The target is Dabb family protein, from Acidimicrobiia, and the binder is a nanobody (VHH).

Target sequence: MIHHVVMFRFRDGVTDDQVTGMHRAITAMPDAIDTIVEYRCGADLDLTDGTWDYALVGSFRTWDDYEVYRDHPVHQSILSDVISPLVAEKARVQFET
Starting binder sequence: QVQLVESGGGLVRTGGSLRLSCAASGSSSFYIATKWYRQAPGLQREWIATINIFGFAEYASSVEGRFTGSRENEETVYLYLNNLEPEDTAVYYCEVLDVLEAETYWGQGTQVTVSS

A model of the two together, with the target as the first chain:
Amino acid sequence: MIHHVVMFRFRDGVTDDQVTGMHRAITAMPDAIDTIVEYRCGADLDLTDGTWDYALVGSFRTWDDYEVYRDHPVHQSILSDVISPLVAEKARVQFET
Amino acid sequence: QVQLVESGGGLVRTGGSLRLSCAASGSSSFYIATKWYRQAPGLQREWIATINIFGFAEYASSVEGRFTGSRENEETVYLYLNNLEPEDTAVYYCEVLDVLEAETYWGQGTQVTVSS
């Protein structure tokens, strides 16, 4: 099982409504991309210092299934048209279990 | 299914202005952006603008500063064409990606003709 973990920091001036719209788009990915086994995501709770602003974890049976997700037109469009305008920084890690 | 309808094309003189609209309708819809393209006779279809769900817009260099996109709501966007030139003569198309269906839809196009 391949796990893809991403964290975001938002640009200055990003509003709660914009984050809600981005979240709606991200949570639609499992409906469009059938190689996703599990997909969890959400905004930071804003309860402790030093946290990032948003995170997602996606799970895939194989690396090939992750590559289908990575290159999928829905994923690419959400990245370019919704996520990229709001996000200043990304951090990623991928691990196997 | 999603249906897209472009409207607002027509004949204008050089320096004139038009407002194009792209209206989406269908039984199920979630659109993250509307993209505008144009195709002049004998040329390839050219991307000219993208307006996302937040109203953020990007433009091709050929139209930047003259064309302005805006979002009315989830289903309807406008493209304001200002300071039109004969080179802007084309059929203008809008495109959306329906995220839930994972399908791309195009409109029928609207003709813009700019006379000298």

Every structure and every effect on binding described here is computed from models, not measured, and should be read as a prediction.

Mutant F30R, T50G, N52F, built on the starting design, which serves as the first current lead; the predicted target binding is strongly diminished. In the lead, F30 in CDR1 lies against target residues R24, A25 and A28, T50 in CDR2 makes slight contact with target D81, and the N52 side chain, also in CDR2, hydrogen-bonds to the backbone of D81. The mutant's model is too uncertain to place the new side chains. A likely contributor is charge, since R30 would bring a positive group towards the target's own R24. The starting design remains the lead.

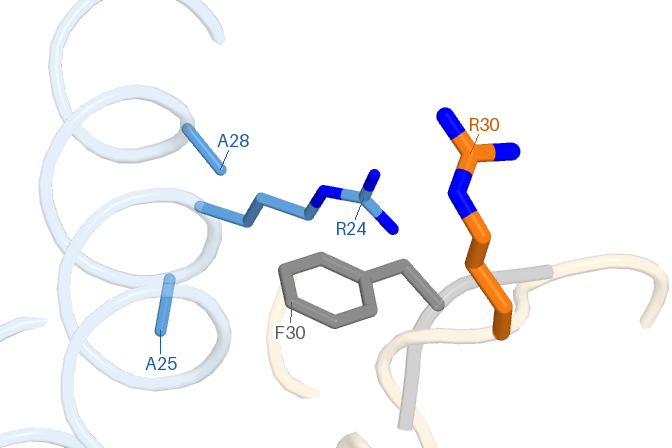
Close-up of F30R, with the old side chain in gray, the new one in orange and target residues R24, A25 and A28 in blue. In every panel, a dashed line is a polar contact in that particular model; the discussion ignores those that don't recur across predictions.

The I32W, A33N, L100Y variant, set against the current lead, is predicted to be a much weaker binder of the target. I32 and A33 are CDR1 residues: the first sits among target residues S77, I78 and V82, the second against D81. L100, in CDR3, only grazes A28 and D31. No new contacts can be assigned with confidence. One plausible problem is size, as tryptophan is far bulkier than the isoleucine it replaces. The lead is unchanged.

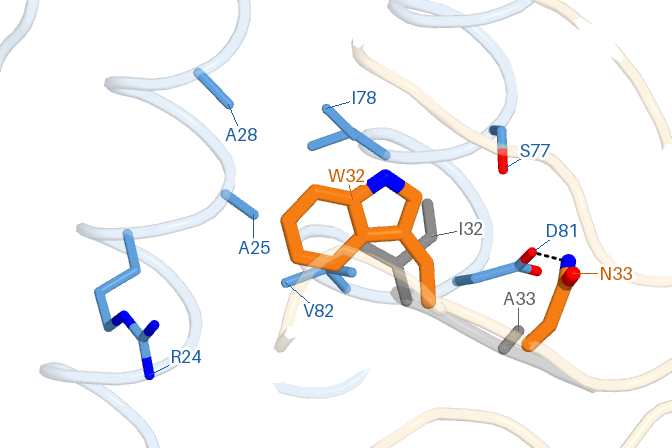
Close-up of I32W and A33N, with target residues R24, A25, A28, S77, I78, D81 and V82.

F30Y together with F56I in the binder is expected to raise affinity for the target. In CDR1, Y30 keeps the contacts of F30 with target residues R24, A25 and A28, and its side chain adds a hydrogen bond to the backbone of A25. In CDR2, F56 touches P85 and L86, whereas I56 keeps only P85; the neighboring I53 also loses V82. The gain may come from tyrosine offering both an aromatic ring and a polar hydroxyl, though the contribution of F56I is not separated. Both mutations are carried into the new current lead.

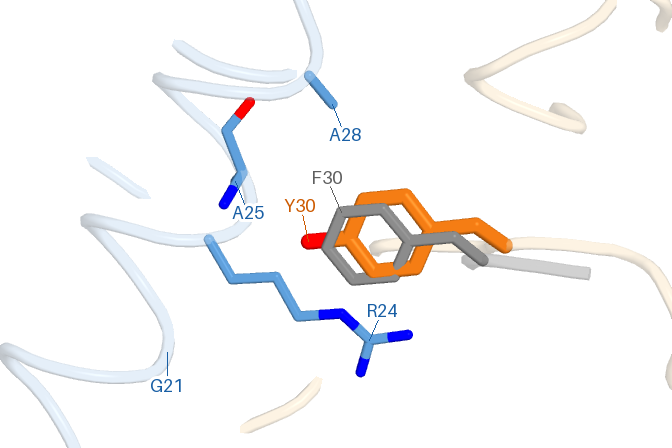
Close-up of F30Y, with target residues G21, R24, A25 and A28.

It is I53M, A57T, L100Y that is being evaluated, and the resulting binder is predicted to be a tighter binder of the target than the current lead. In CDR2, I53 rests on target G21, and M53 reaches V82 as well. Position 57, also in CDR2, has no steady target contact before or after. In CDR3, the light touch of L100 on A28 and D31 becomes firm contact with Y100. The larger side chains at 53 and 100 probably help by covering more of the target. Y100 is also present in the earlier losing combination with I32W and A33N, so it is unlikely to be harmful by itself. All three mutations join the lead.

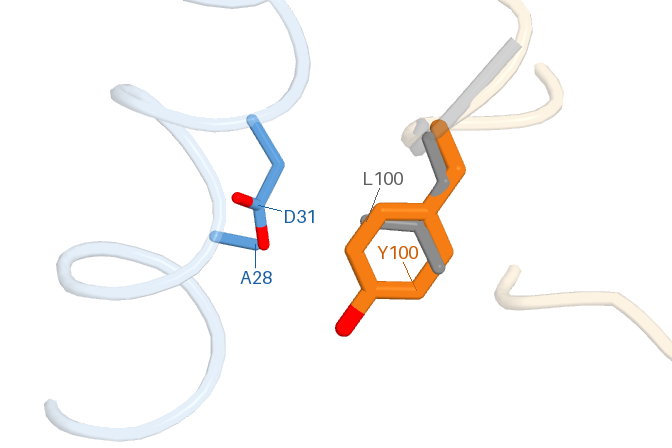
Close-up of L100Y, with target residues A28 and D31.

Mutant I32W, A33Y; the predicted target binding is strongly diminished. Both positions are in CDR1, where the lead has I32 against target residues S77, I78 and V82, and A33 against D81. The model does not settle where W32 and Y33 go. Two small or medium side chains become large aromatic ones, and crowding is a reasonable inference, although the contacts cannot confirm it. The lead stands.

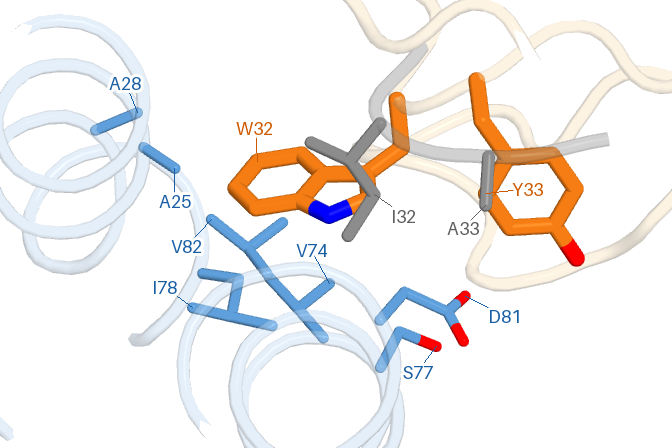
Close-up of I32W and A33Y, with target residues A25, A28, V74, S77, I78, D81 and V82.

The Y30N, V99F variant, set against the current lead, is predicted to be a much weaker binder of the target. N30 has no steady target contact, so the CDR1 contacts of Y30 with R24, A25 and A28 disappear along with its hydrogen bond to the A25 backbone. In CDR3, V99 lightly touches A28, A32 and V74, while F99 makes firmer contact with A28 and V74. Asparagine is small and has no aromatic ring, and the added contact at 99 apparently does not make up for what is lost at 30. Neither mutation is kept.

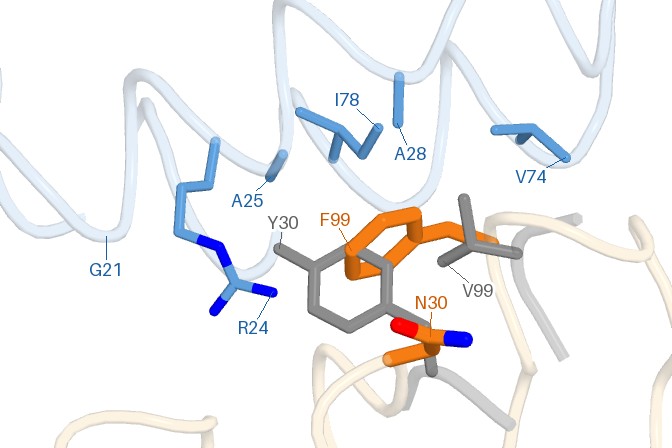
Close-up of V99F and Y30N, with target residues G21, R24, A25, A28, V74 and I78.

F54L together with A102W in the binder is expected to lower affinity for the target, and by a large margin. In CDR2, F54 contacts target residues Q18, G21, V82 and L86; L54 keeps all but V82, and nearby M53 lets go of G21. In CDR3, A102 makes only slight contact with H72 and V74, whereas W102 lies firmly on H72, P73 and V74. Leucine is smaller than phenylalanine and not aromatic, which may weaken the CDR2 contact, but W102 could equally be at fault. The lead is retained.

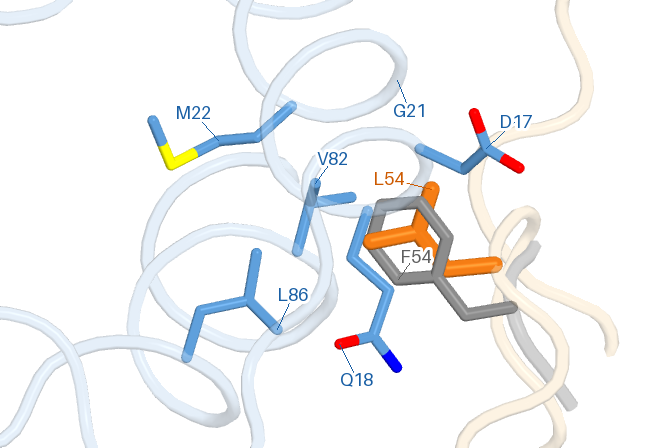
Close-up of F54L, with target residues D17, Q18, G21, M22, V82 and L86.

It is I32L, T50S, N52V that is being evaluated, and the resulting binder is predicted to be a much looser binder of the target than the current lead. The lead's I32 in CDR1 touches S77, I78 and V82; in CDR2, T50 grazes D81 and the N52 side chain hydrogen-bonds to the D81 backbone. The new side chains cannot be placed reliably. Valine's side chain is nonpolar and cannot replace that hydrogen bond, which is one likely cost. None of the three is carried forward.

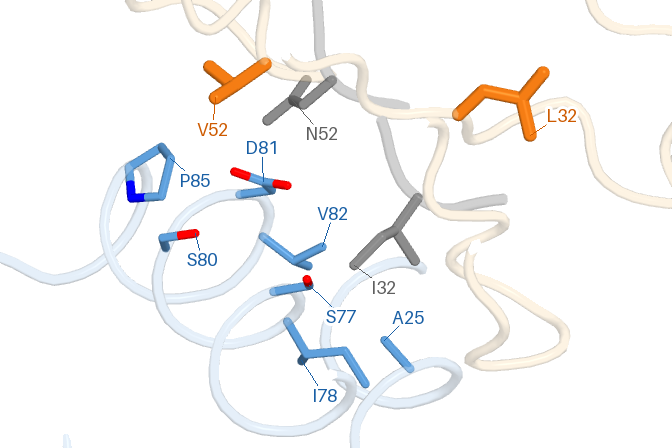
Close-up of I32L and N52V, with target residues A25, S77, I78, S80, D81, V82 and P85.

Mutant Y30W, F54V, Y100T; the predicted target binding is strongly diminished. W30 still covers R24, A25 and A28 but lacks the hydrogen bond to the A25 backbone. V54 loses V82 while keeping Q18, G21 and L86, and T100 has no steady contact where Y100 meets A28 and D31. Elsewhere, I56 gains L86 and the framework residue E74 forms a salt bridge with target R24. These gains seem not to offset the smaller side chains at 54 and 100. The lead does not change.

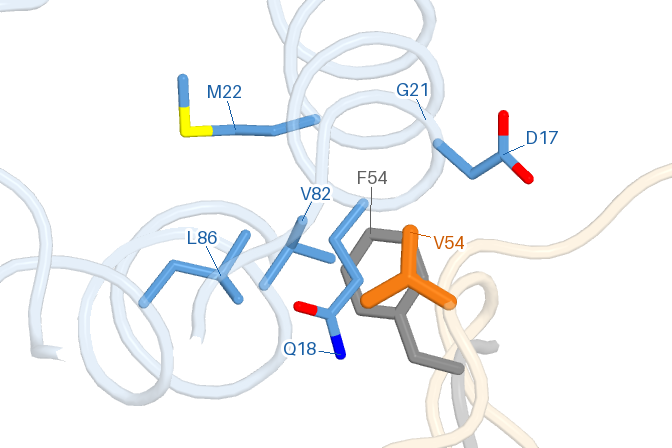
Close-up of F54V, with target residues D17, Q18, G21, M22, V82 and L86.

The K35N, T50E, N52Y variant, set against the current lead, is predicted to be a much weaker binder of the target. All three positions face target D81: K35 in CDR1 through a salt bridge, T50 in CDR2 through slight contact, and N52 in CDR2 through a hydrogen bond to the backbone. The mutant's own contacts are not resolved. Charge offers a simple explanation, because the change removes a positive lysine and adds a negative glutamate near a negative aspartate. The lead is kept.

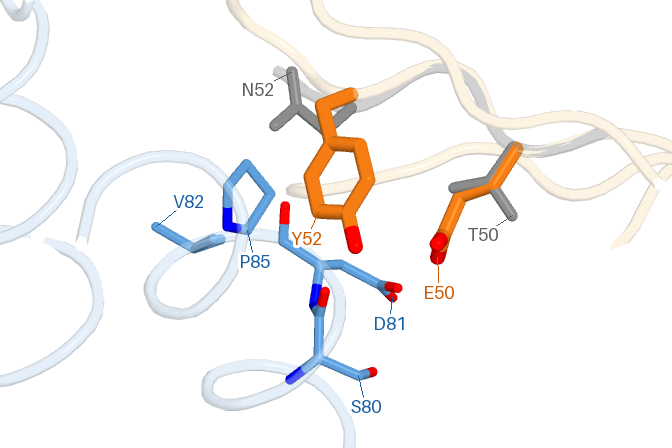
Close-up of N52Y and T50E, the variant laid onto the earlier design's pose, with target residues S80, D81, V82 and P85.

L97E, V99D and A102S together in the binder are expected to lower affinity for the target by a large margin. All are in CDR3. In the lead, L97 rests on target V74, V99 lightly touches A28, A32 and V74, and A102 lightly touches H72 and V74. The model gives no dependable placement for the replacements. Two acidic groups beside mostly nonpolar target residues are probably unfavorable. The lead stays in place.

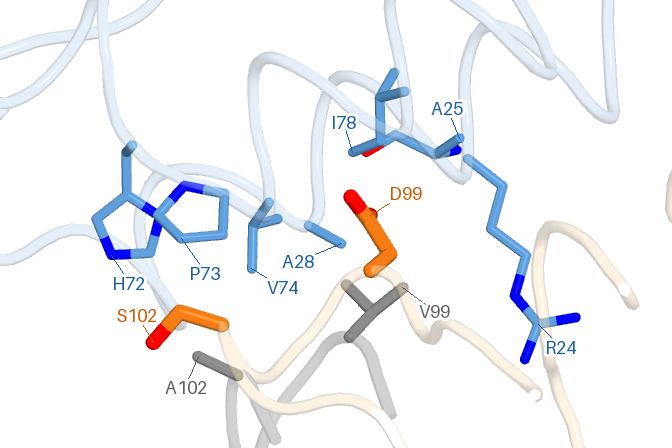
Close-up of V99D and A102S, the variant laid onto the earlier design's pose, with target residues R24, A25, A28, H72, P73, V74 and I78.

It is Y30R, K35Y, Y100N that is being evaluated, and the resulting binder is predicted to be a much looser binder of the target than the current lead. R30 sits close to the like-charged R24 of the target and replaces all the contacts of Y30. Y35 loses the salt bridge of K35 but touches and hydrogen-bonds to D81, while N100 retains only a slight touch on A28. V99 gains A28 and I78, and the binder's E58 comes near the like-charged D81. Repulsion between like charges is the likeliest single reason. No mutation is adopted.

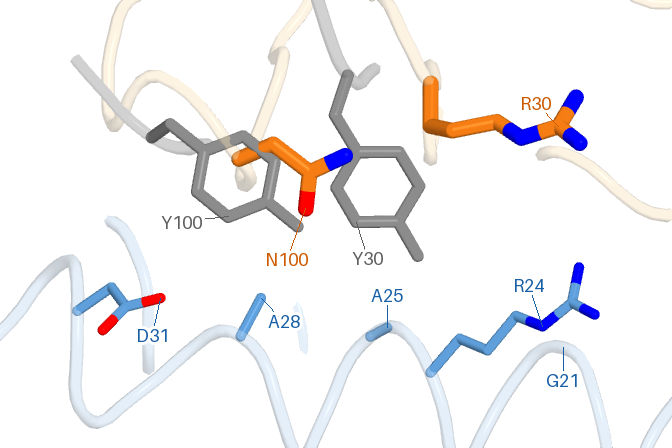
Close-up of Y30R and Y100N, with target residues G21, R24, A25, A28 and D31.

Mutant I32V, T34Q, E58D; the predicted target binding is enhanced. In CDR1, V32 keeps contact with target V82 but gives up S77 and I78. Position 34 in CDR1 and position 58 in CDR2 have no steady target contact before or after. The listed contacts therefore shrink while the prediction improves, and they do not explain the result. All three mutations enter the current lead.

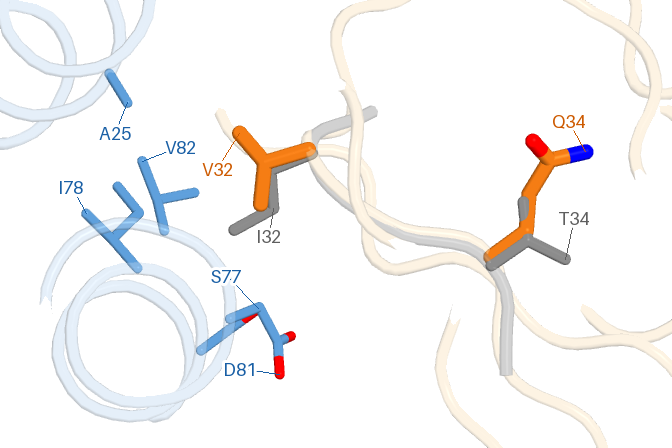
Close-up of I32V and T34Q, with target residues A25, S77, I78, D81 and V82.

The Y30I, T50R, V99L variant, set against the current lead, is predicted to be a weaker binder of the target. I30 touches only R24, losing A25, A28 and the backbone hydrogen bond. R50 gains a good deal: a salt bridge and contact with D81, and a hydrogen bond to the backbone of S80. L99 swaps slight contacts with A28, A32 and V74 for firm contact with I78. Isoleucine has neither ring nor hydroxyl, and that loss may outweigh the new charge pairing. The lead is unaltered.

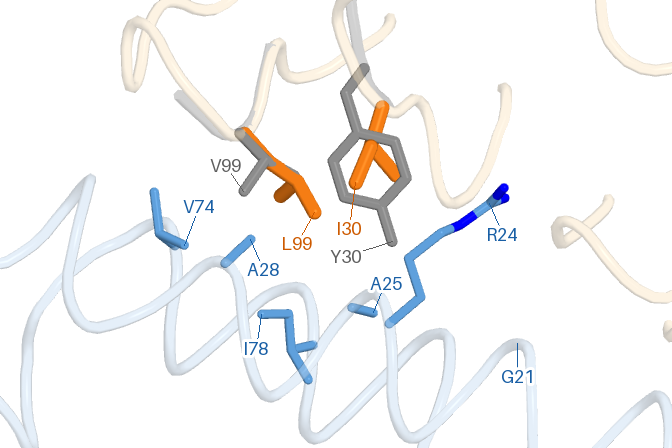
Close-up of Y30I and V99L, with target residues G21, R24, A25, A28, V74 and I78.

Y30L, K35R and I56L together in the binder are expected to lower affinity for the target. L30 keeps R24 and A25 but loses A28 and the hydrogen bond. R35, still positively charged, preserves the salt bridge with D81. L56 only brushes Q18 and P85, where I56 sits firmly on P85. With the charge at 35 retained, the weaker contacts at 30 and 56 are the more likely causes. The mutations are dropped.

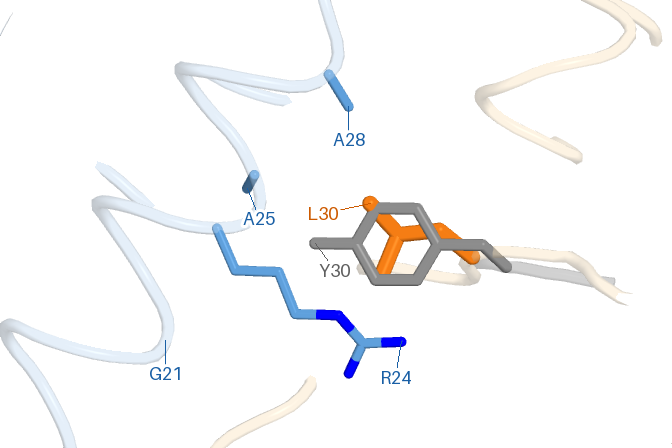
Close-up of Y30L, with target residues G21, R24, A25 and A28.

It is V32A, F54Y that is being evaluated, and the resulting binder is predicted to be a much looser binder of the target than the current lead. A32 merely grazes V82. Y54 keeps Q18, V82 and L86 and hydrogen-bonds to the V82 backbone, but loses G21. N52 gains contact with D81, whereas Y30 loses A28 and its hydrogen bond, and I56 loses P85. Alanine is probably too small to replace valine's contact, though the share due to F54Y is unclear. The lead holds.

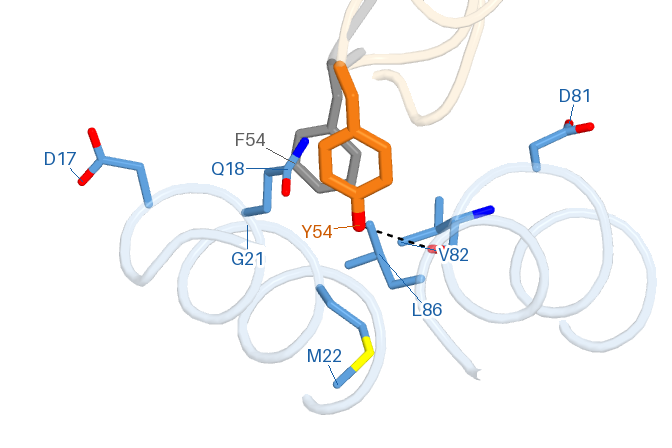
Close-up of F54Y, with target residues D17, Q18, G21, M22, D81, V82 and L86.

Mutant Y30V, I56T; the predicted target binding is strongly diminished. V30 touches R24 and A25 but not A28, and makes no hydrogen bond. T56 has no steady contact, so P85 is left uncovered by this position. V99 gains A28. Both replacements are smaller or more polar than the originals, which plausibly costs contact at each end of the interface. Neither is retained.

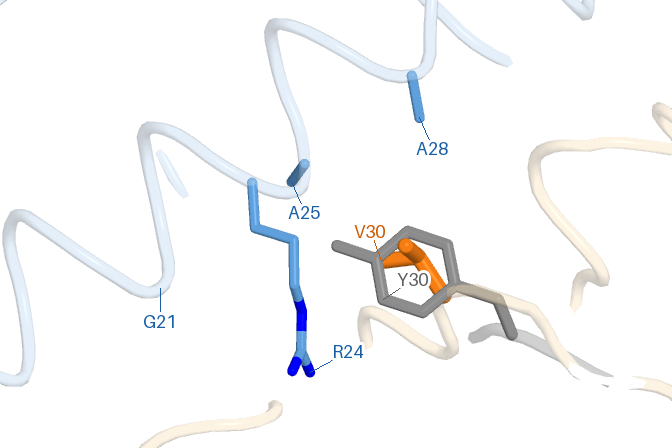
Close-up of Y30V, with target residues G21, R24, A25 and A28.

The K35G, I56F, Y100S variant, set against the current lead, is predicted to be a much weaker binder of the target. Glycine at 35 ends the salt bridge with D81, and S100 loses A28 and D31. F56, by contrast, touches L86 as well as P85. The missing positive charge at 35 is a likely cost, with the small serine at 100 possibly adding to it. The lead is not replaced.

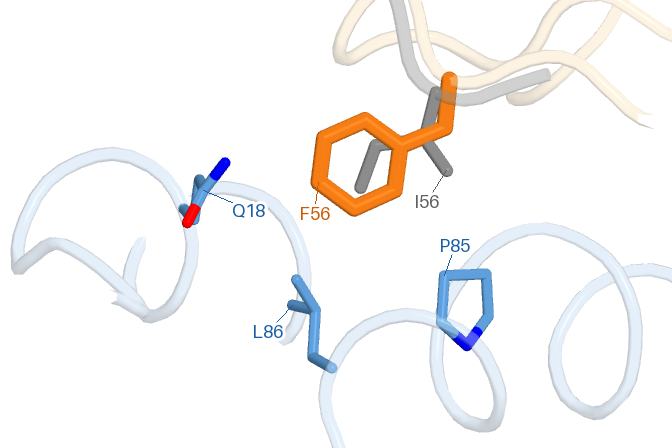
Close-up of I56F, with target residues Q18, P85 and L86.

Y30I, F54E and Y100R together in the binder are expected to lower affinity for the target by a large margin. I30 has no steady contact here, E54 keeps only Q18 of the four residues F54 touches, and R100 just grazes D31. A charged glutamate is poorly suited to the nonpolar V82 and L86, which may explain part of the loss. The lead remains as it was.

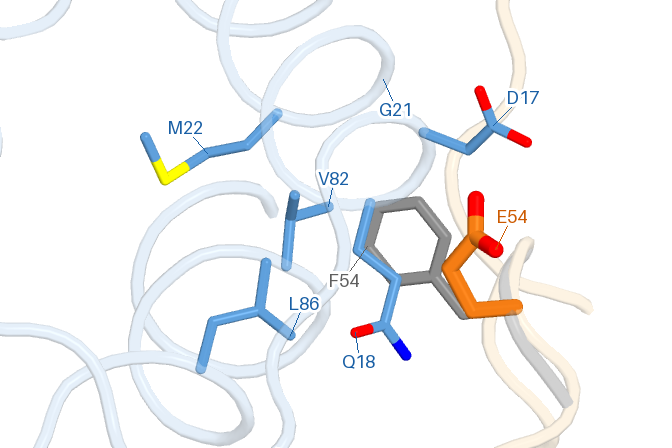
Close-up of F54E, with target residues D17, Q18, G21, M22, V82 and L86.

The overall best design is thus the lead that carries F30Y, I32V, T34Q, I53M, F56I, A57T, E58D and L100Y. It is predicted to bind far better than the starting design.

Final binder sequence: QVQLVESGGGLVRTGGSLRLSCAASGSSSYYVAQKWYRQAPGLQREWIATINMFGITDYASSVEGRFTGSRENEETVYLYLNNLEPEDTAVYYCEVLDVYEAETYWGQGTQVTVSS

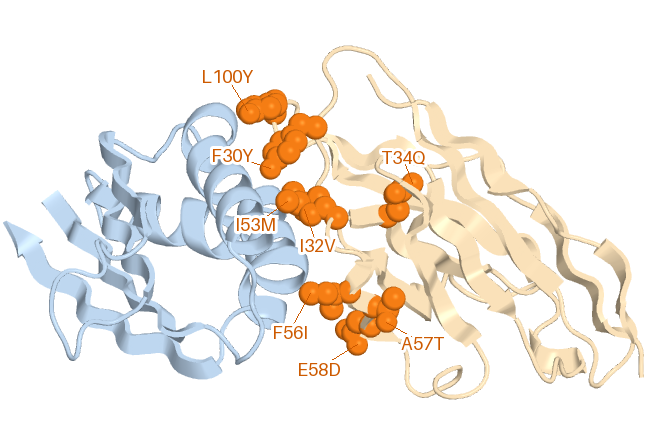
The whole final complex, with the target in pale blue, the binder in pale orange and the side chains that differ from the start as orange spheres.

The predictions favor a binder that matches a mostly nonpolar helical surface with a few charged points. No mutation is tested alone, so each preference below is provisional. Position 30 favors tyrosine, which covers target residues R24, A25 and A28 and hydrogen-bonds to the A25 backbone; every combination that replaces it is predicted to be worse, and arginine meets R24 with like charge. Position 32 favors a modest branched side chain, with valine in the best design, while tryptophan, leucine and alanine appear only in losing combinations. Position 33 favors the small alanine over asparagine or tyrosine.

Around target D81, the predictions favor a positive charge at 35 and asparagine at 52, and an acidic residue at 50 is best avoided. Phenylalanine at 54 is the best choice seen for Q18, G21, V82 and L86; leucine, valine, tyrosine and glutamate all occur in losing combinations. Methionine at 53 and isoleucine at 56 complete the CDR2 contact. In CDR3, leucine at 97 suits P73 and V74, and tyrosine at 100 suits A28 and D31 better than the small or polar replacements tried. Added contact is not a reliable guide by itself: several losing variants gain some, and the I32V, T34Q, E58D combination improves the prediction while losing some.